Student: A tryptophan sits on a helix in the site of this target, a bacterial cyclophilin-like domain-containing protein. Here are the sequences.

Target: MPLMPQTTFAQQQTPSNGQERGMNISMLAGDKVVTFHLEDSATTRDFVAMLPLELRLEDYAATEKIGTLPRKLDVSGAAAGSTPVEGDIAYYAPWGNLAIYHKGFEYSPGLVRLGRIKSGIETIRKPGAVAVRFEVTKD

Starting minibinder, 85 residues: ESLEEKIEKAKKELKNIFEEYIEEAKKLKNPKLRKELLKILKDVFKREMKAVSKVEEDNPEELKEIVIFMEKQLKKLLKEYLEKQ

Modelled complex:
């Protein structure tokens, strides 16, 4: 268990690494909650600007759940593609959809990684379409 | 019919669909948009051939849904590029 840091800088609010200043979001699926940590990028800020957002997620390719976003996201500065792994939440630019992975897949041009599942992956693994609501996590 | 045979049928159907959309993309007059769309179609085709190959035995209906979804997305994508010209 990390103690409250034993250091003289216990009150640092601005980490030196931009990854530590990402955003936490929640996905509500009935009585289940999935939580994510999003990296800080133009694409994730654009996605968070849509929240709260209701979507219908569907299974695709035995690797992921997908849902079409109401508009395309800003992919400025994004890598040309990514190799998804279990637990990734990503944006697939060719279709303009969100993709949440419960199994890895091969390198995908146009796939922009947004972040990672923190908890609740079982809800993503469960087969079947599901109505969900994405929100910024309070606190 | 085995899962392997169903997968091969889905691959053939996707190939035929993508070939039709590739021919339509070649007709775009704006060369920058034409190059962009052809690259997207090539990349997506490769990805989807692999995705079809990974469909599991207990969910063979997914193959049909992948094909239906793909044709819907390709139609939408081509429409977007035609409107940009």
């Amino acid at each position: 268990m990390p103690l409250m840091p034993q250091t003289t800088f216990a009150q640092q609010q601005t980490p030196s690494n931009g990854q530590e200043r990402g955003m936490n979001i929640s996905m509500l699926a009935g009585d289940k909650v999935v939580t994510f940590h999003l990296e800080d990028s133009a694409t994730t800020r654009d996605f968070v600007a849509m929240l709260p957002l209701e979507l219908r997620l569907e299974d695709y390719a035995a690797t992921e759940k997908i849902g079409t976003l109401p508009r395309k996201l800003d992919v400025s500065g994004a890598a040309a593609g990514s190799t998804p792994v279990e637990g990734d939440i990503a944006y697939y630019a060719p279709w303009g959809n969100l993709a949440i992975y419960h199994k890895g897949f091969e390198y995908s041009p146009g796939l922009v990684r947004l972040g990672r599942i923190k908890s609740g992956i079982e809800t993503i693994r469960k087969p079947g379409a599901v109505a969900v609501r994405f929100e910024v996590t309070k606190d | 019919e085995s899962l392997e045979e169903k997968i091969e049928k889905a691959k053939k159907e996707l190939k035929n669909i993508f070939e039709e959309y590739i021919e339509e993309a070649k007709k775009l007059k704006n060369p920058k948009l034409r190059k962009e769309l052809l690259k997207i179609l090539k990349d997506v085709f490769k990805r989807e051939m692999k995705a079809v190959s990974k469909v599991e035995e207990d969910n063979p209906e997914e193959l049909k849904e992948i094909v239906i979804f793909m044709e819907k997305q390709l139609k939408k994508l081509l429409k977007e590029y035609l409107e940009k010209q």

What surrounds that tryptophan?

Tutor: The target's Trp95 follows Pro94, and the site also includes the rings of Tyr60, Tyr92 and Phe105 and the charges of Glu64, Lys72 and Glu106. The binder meets them with its second and third helices. Every structure and outcome here is computed from a model of the interface, and none is measured. Each step makes swaps in the binder and is compared with the working design, the best so far.

Student: We begin with E62F and E65A. Glu62 hydrogen-bonds to the target's backbone at Ala61 and Ala62, while Glu65 has no lasting contact. What happens?

Tutor: Computed binding goes down sharply. Phe62 lies against both alanines but cannot make those hydrogen bonds, and the binder's Arg47 loses its bond to the target's Ser108. Lost polar contacts may be responsible, though the swaps can't be separated.

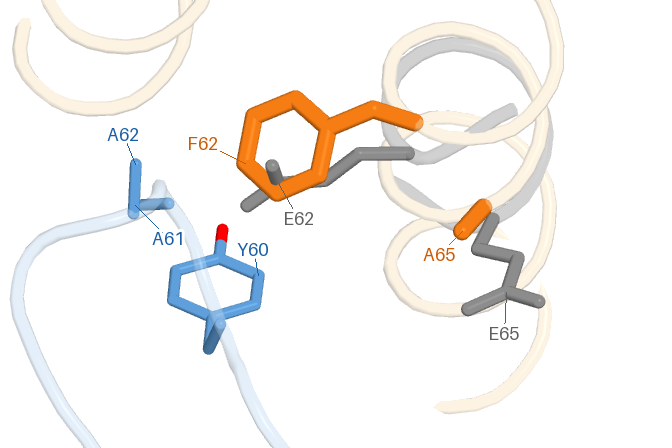
E62F and E65A near the target's Tyr60, Ala61 and Ala62, with old side chains gray, new ones orange and target residues blue. These views use one predicted model apiece and draw its polar contacts as dashes; the discussion ignores those that don't recur across predictions.

Student: What about R47I with I66V? On the target, Arg47 forms a salt bridge with Glu64, hydrogen-bonds to Ser108 and leans on Tyr92 and Phe105. The binder's Ile66 touches the target's Tyr60.

Tutor: The pair is predicted to be very damaging. Val66 still reaches Tyr60, and Ile47 meets Phe105, Ser108 and Pro109, but arginine's polar links and its Tyr92 contact are gone. Shorter side chains probably fit less well.

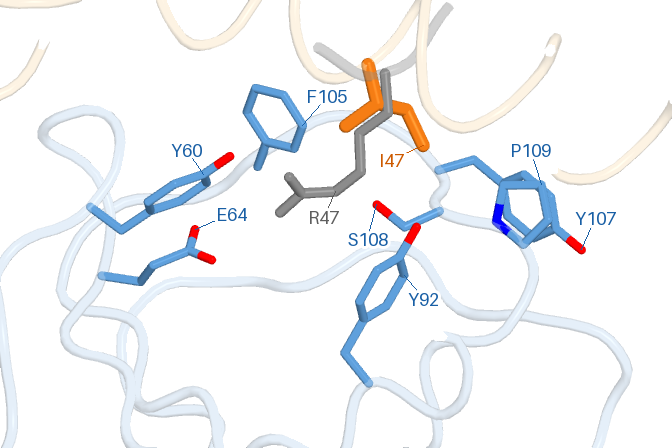
R47I among the target's Glu64, Tyr92, Phe105, Ser108 and Pro109.

Student: And D43I with R47F? Asp43 rests against the target's Pro109, and Arg47 has those same partners.

Tutor: This ranks far worse. The model cannot place the binder reliably, so there are no new contacts to interpret.

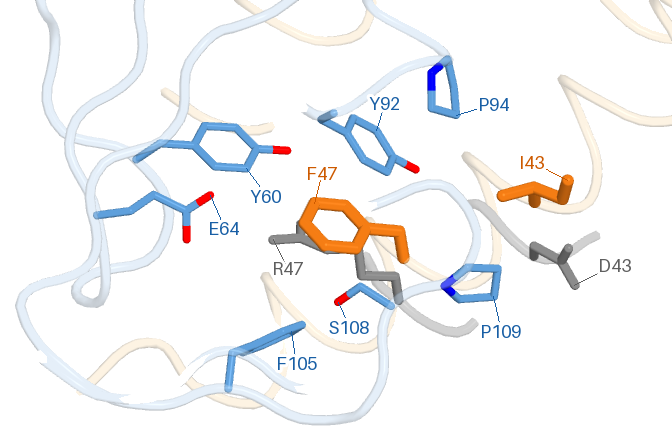
R47F and D43I with the target's Glu64, Tyr92, Phe105 and Pro109.

Student: Suppose R47I comes alone, replacing the arginine that spans the target's Glu64, Tyr92, Phe105 and Ser108.

Tutor: It is expected to hurt, though less than before, which suggests I66V added to the earlier loss. Ile47 again touches Phe105, Ser108 and Pro109, and the binder's Val44 slips off the target's Pro94. A short, branched hydrocarbon seems a poor substitute for a long, charged side chain.

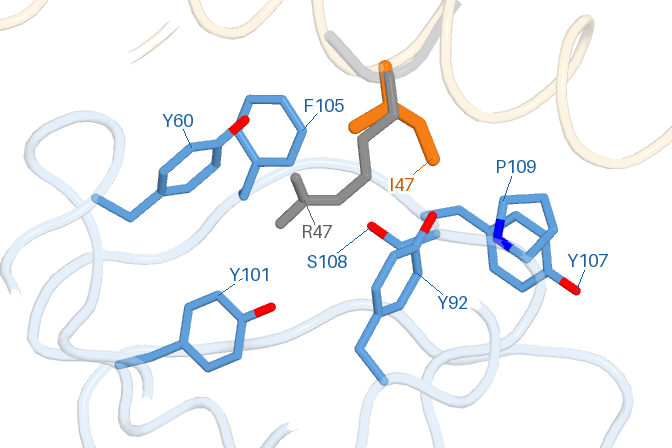
R47I beside the target's Tyr92, Phe105, Ser108 and Pro109.

Student: Next are L74F and E80K. Leu74 touches the target's Trp95, and Glu80 pairs with its Lys72.

Tutor: Together they are predicted to be very harmful, and no trustworthy arrangement emerges. Lysine facing lysine could repel, or phenylalanine could crowd Trp95, but both are guesses.

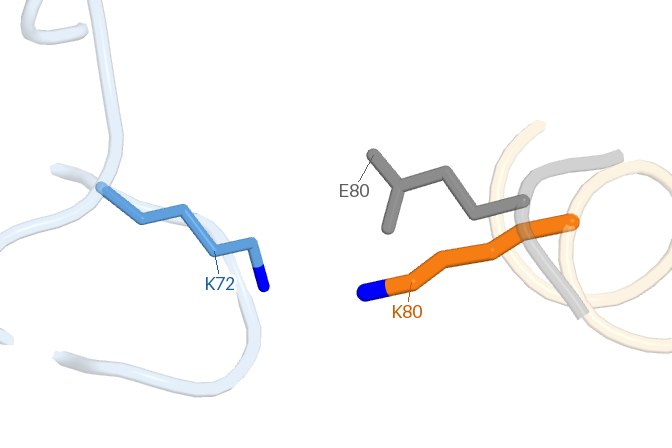
E80K and the target's Lys72.

Student: How does R47A fare, trimming the side chain that reaches the target's Glu64, Ser108 and nearby rings?

Tutor: There is a large fall in computed binding. Ala47 keeps no steady hold on the target. Isoleucine retained some contact and cost less, so filling this space probably matters.

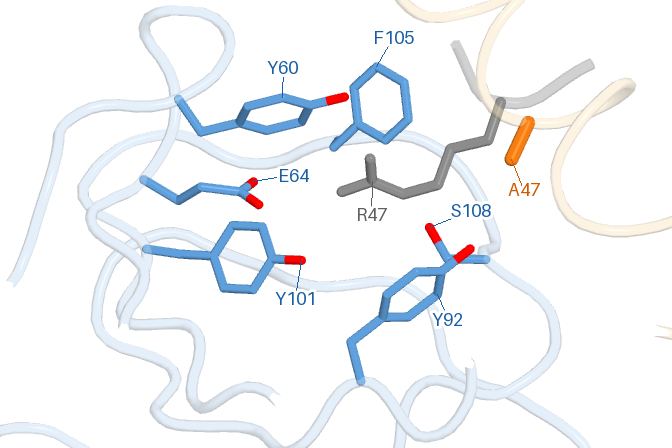
R47A with the target's Glu64, Tyr92, Phe105 and Ser108.

Student: Then F69A. Phe69 sits against the target's Tyr60, Ile66 and Trp95.

Tutor: That ranks much worse. Ala69 only grazes Tyr60, while the binder's Leu77 leaves Trp95 and its Arg47 loses the bond to the target's Ser108. In this design, removing the ring likely leaves a gap that unsettles other contacts.

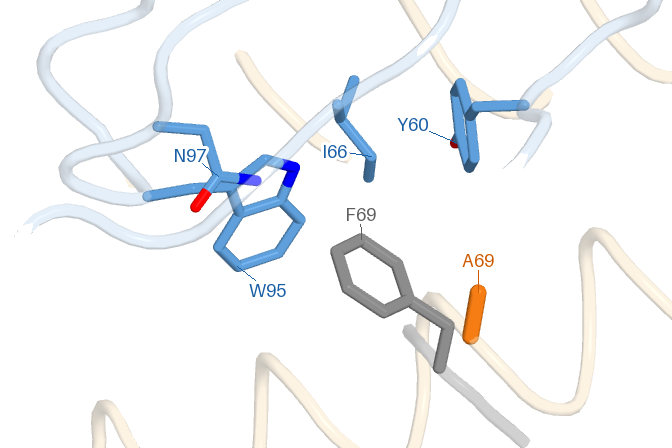
F69A among the target's Tyr60, Ile66 and Trp95.

Student: What about A51L? Ala51 touches the target's Phe105.

Tutor: Computed binding goes up, and Leu51 enters the working design. It keeps Phe105 and also reaches the target's Ala61, apparently using room that alanine left empty.

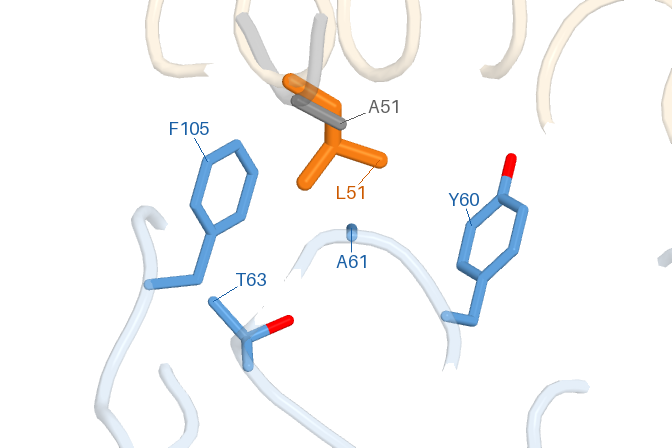
A51L near the target's Tyr60, Ala61 and Phe105.

Student: Now V44Y and E80T. Val44 nestles against the target's Pro94 and Trp95, and Glu80 has its salt bridge to Lys72.

Tutor: These are expected to hurt badly, and the binder's position becomes uncertain. Tyrosine may be too large for valine's place, but threonine also gives up the charge at 80.

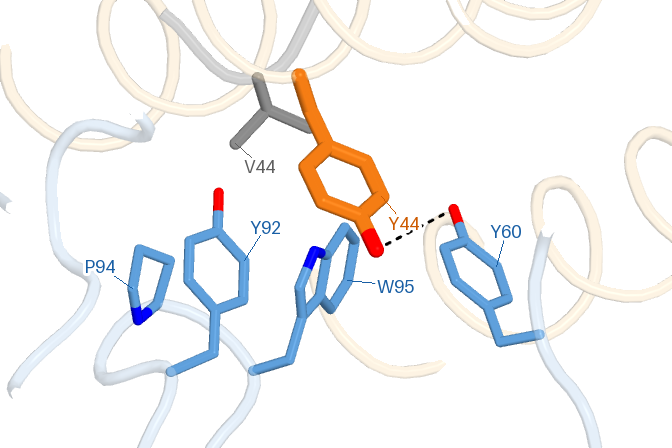
V44Y beside the target's Tyr92, Pro94 and Trp95.

Student: And E48A with E62Q? Glu48 hydrogen-bonds to the target's Tyr60, while Glu62 contacts its Ala61 and Ala62, including their backbone.

Tutor: The combination is predicted to be severely damaging, with no dependable model of the complex. Alanine cannot hydrogen-bond to Tyr60 as glutamate does, yet this step can't assign the blame.

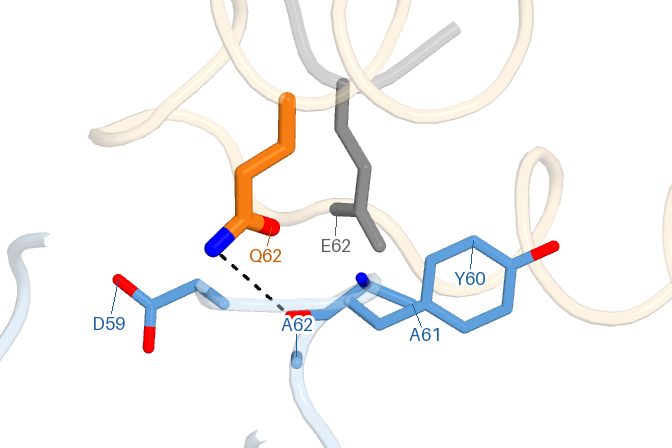
E62Q near the target's Tyr60, Ala61 and Ala62.

Student: What of L51K and M70S? Leu51 touches the target's Ala61 and Phe105, and Met70 lies on its Trp95.

Tutor: They are predicted to be advantageous, and both carry forward. Lys51 keeps leucine's partners, adds the target's Tyr60 and forms a salt bridge with its Glu64. Ser70 only brushes Tyr60 and Trp95, and the binder's Leu77 loses Trp95. Lysine plausibly suits this spot, its carbon chain lying along the rings and its tip meeting an acid, though the serine may contribute too.

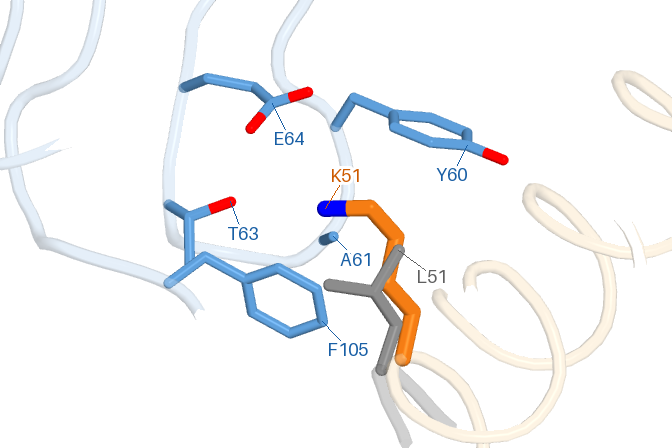
L51K with the target's Tyr60, Ala61, Glu64 and Phe105.

Student: Next come Q73Y and E80Y. Gln73 touches the target's Trp95, and Glu80 still pairs with its Lys72.

Tutor: The result ranks worse. Tyr73 stays on Trp95 and hydrogen-bonds to the target's Thr68, and Tyr80 rests against Lys72. However, that salt bridge is gone and the binder's Phe69 loses Trp95, which may outweigh the new bond.

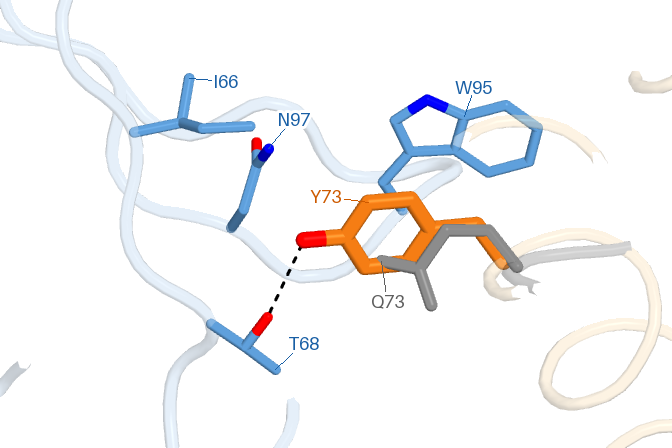
Q73Y near the target's Thr68 and Trp95.

Student: How about V44K and S70A? Val44 sits on the target's Pro94 and Trp95, and Ser70 just skims its Tyr60 and Trp95.

Tutor: Computed binding drops steeply, and the model finds no convincing placement. A charge pushed against those nonpolar rings is the likelier cause, but it isn't tested alone.

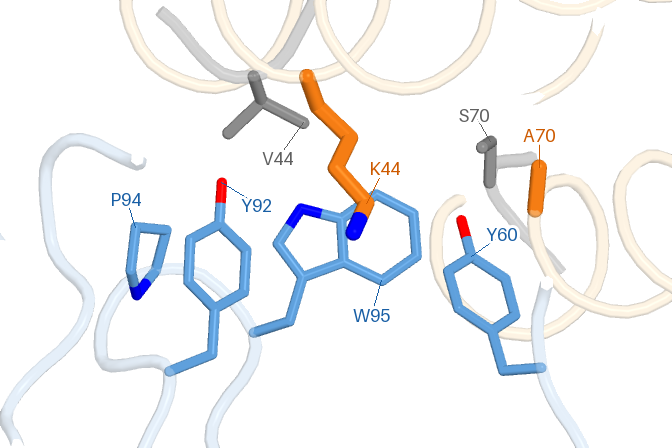
V44K and S70A with the target's Tyr60, Pro94 and Trp95.

Student: And R47F by itself? Arg47 now touches the target's Tyr92, pairs with Glu64 and hydrogen-bonds to Tyr101 and Ser108.

Tutor: It is predicted to be highly harmful. Phe47 meets Tyr92, Phe105 and Ser108 without any polar links, and the binder's Asp43 comes away from the target's Pro109. So bulk isn't enough: arginine's flexible reach, its charge, or both seem to matter.

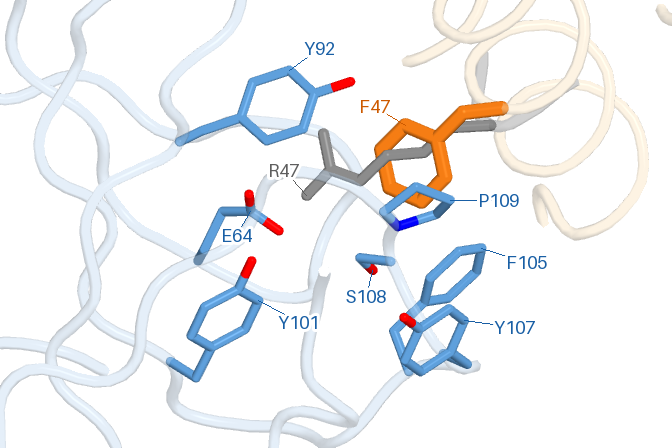
R47F among the target's Glu64, Tyr92, Tyr101, Phe105 and Ser108.

Student: What does E62Q do alone? Glu62 touches the target's Ala61 and Ala62 and bonds to the latter's backbone.

Tutor: It is predicted to be tolerated, ranking about the same, so the working design keeps glutamate. Gln62 bonds to the backbone of Ala61 instead, suggesting that hydrogen bonding matters more than charge here. That also casts suspicion on E48A in the earlier pair, although the design has since changed.

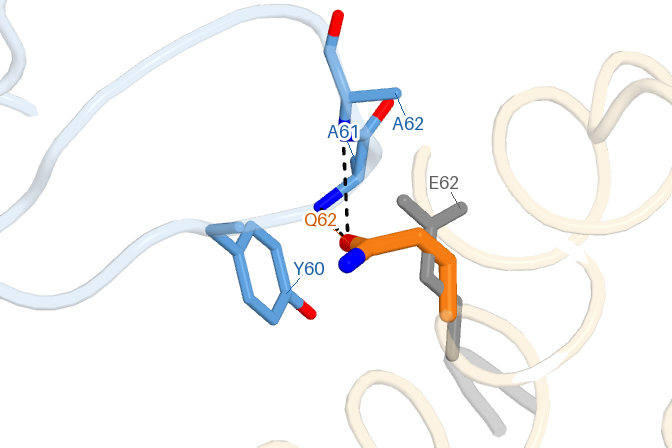
E62Q beside the target's Ala61 and Ala62.

Student: Now F69A with L74S. Phe69 contacts the target's Tyr60, Ile66 and Trp95, and Leu74 also touches Trp95.

Tutor: This pair is predicted to be helpful, and both join the working design. Ala69 touches Tyr60 and Trp95, while Ser74 has no lasting contact. The binder's Val44 gains the target's Tyr92 and its Glu48 gains Trp95, yet Arg47 loses its salt bridge and hydrogen bonds, so those particular links appear dispensable here.

F69A alone ranked much worse earlier, before Lys51 and Ser70 were present. Perhaps smaller side chains at 69, 70 and 74 together let the binder settle differently around Trp95. The contacts don't fully explain the reversal.

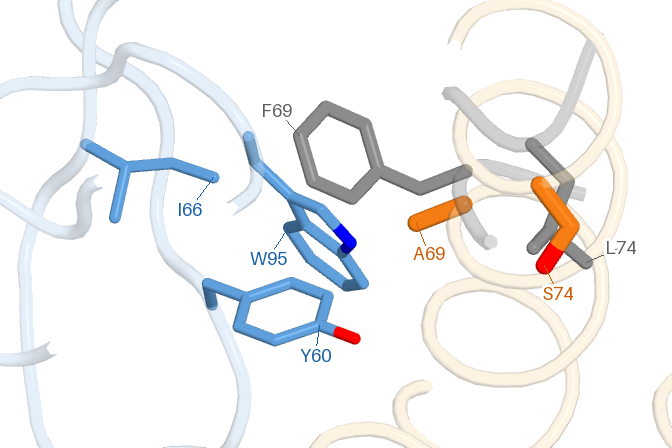
F69A and L74S with the target's Tyr60, Ile66 and Trp95.

Student: What about I40F and K50Y? Ile40 touches the target's Pro94, and Lys50 forms a salt bridge with its Glu106.

Tutor: Computed binding goes down. Phe40 keeps Pro94, and Tyr50 lies against Phe105 and Glu106, hydrogen-bonding to the latter. But the binder's Lys54 loses both those partners, so neither lysine now pairs with Glu106. That may be the cost, though I40F could share in it.

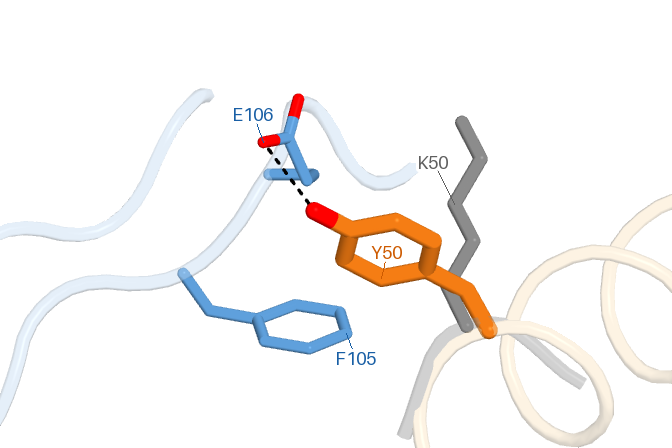
K50Y near the target's Phe105 and Glu106.

Student: And V44Y with K76N? Val44 touches the target's Tyr92, Pro94 and Trp95, while Lys76 makes only glancing contact with its Thr68 and Trp95.

Tutor: They rank far worse, with no reliable structure to inspect. Every replacement of Val44 has come with this outcome, which hints at a tight nonpolar spot, though each was paired with another swap.

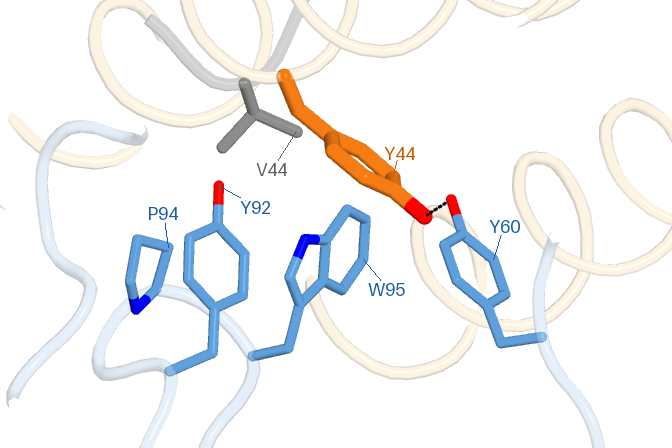
V44Y among the target's Tyr92, Pro94 and Trp95.

Student: Which design comes out best overall?

Tutor: The one carrying A51K, F69A, M70S and L74S. It ranks far better than the start, and its interface is predicted with confidence.

Its sequence is: ESLEEKIEKAKKELKNIFEEYIEEAKKLKNPKLRKELLKILKDVFKREMKKVSKVEEDNPEELKEIVIASEKQSKKLLKEYLEKQ

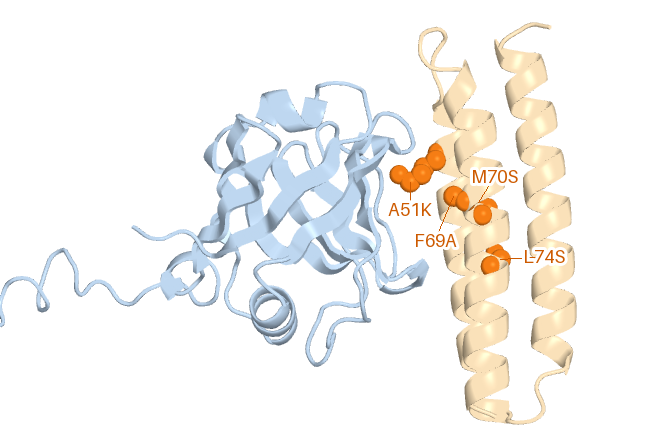
The whole final complex, with the target pale blue, the binder pale orange and side chains that differ from the start as orange spheres.

Student: So what does this target want from a binder?

Tutor: On the binder's second helix, the predictions favor a compact nonpolar residue like Val44 against the target's Tyr92, Pro94 and Trp95, and arginine at 47 beside Tyr92. Position 51 suits a long side chain, with lysine reaching both Phe105 and Glu64. Less directly, they support keeping Glu48 bonded to the target's Tyr60, and Lys50 and Lys54 paired with its Glu106.

On the third helix, they favor glutamate or glutamine at 62 for the target's backbone, and isoleucine over valine at 66 against Tyr60. Glu80 opposite the target's Lys72 looks worth keeping, although it never changes alone. Small residues at 69, 70 and 74 are favored as a set, alongside Lys51.

The predictions argue against alanine, isoleucine or phenylalanine at 47, against shrinking 69 while its neighbors stay bulky and, more tentatively, against bulk or charge at 44 and trading salt bridges for aromatic rings.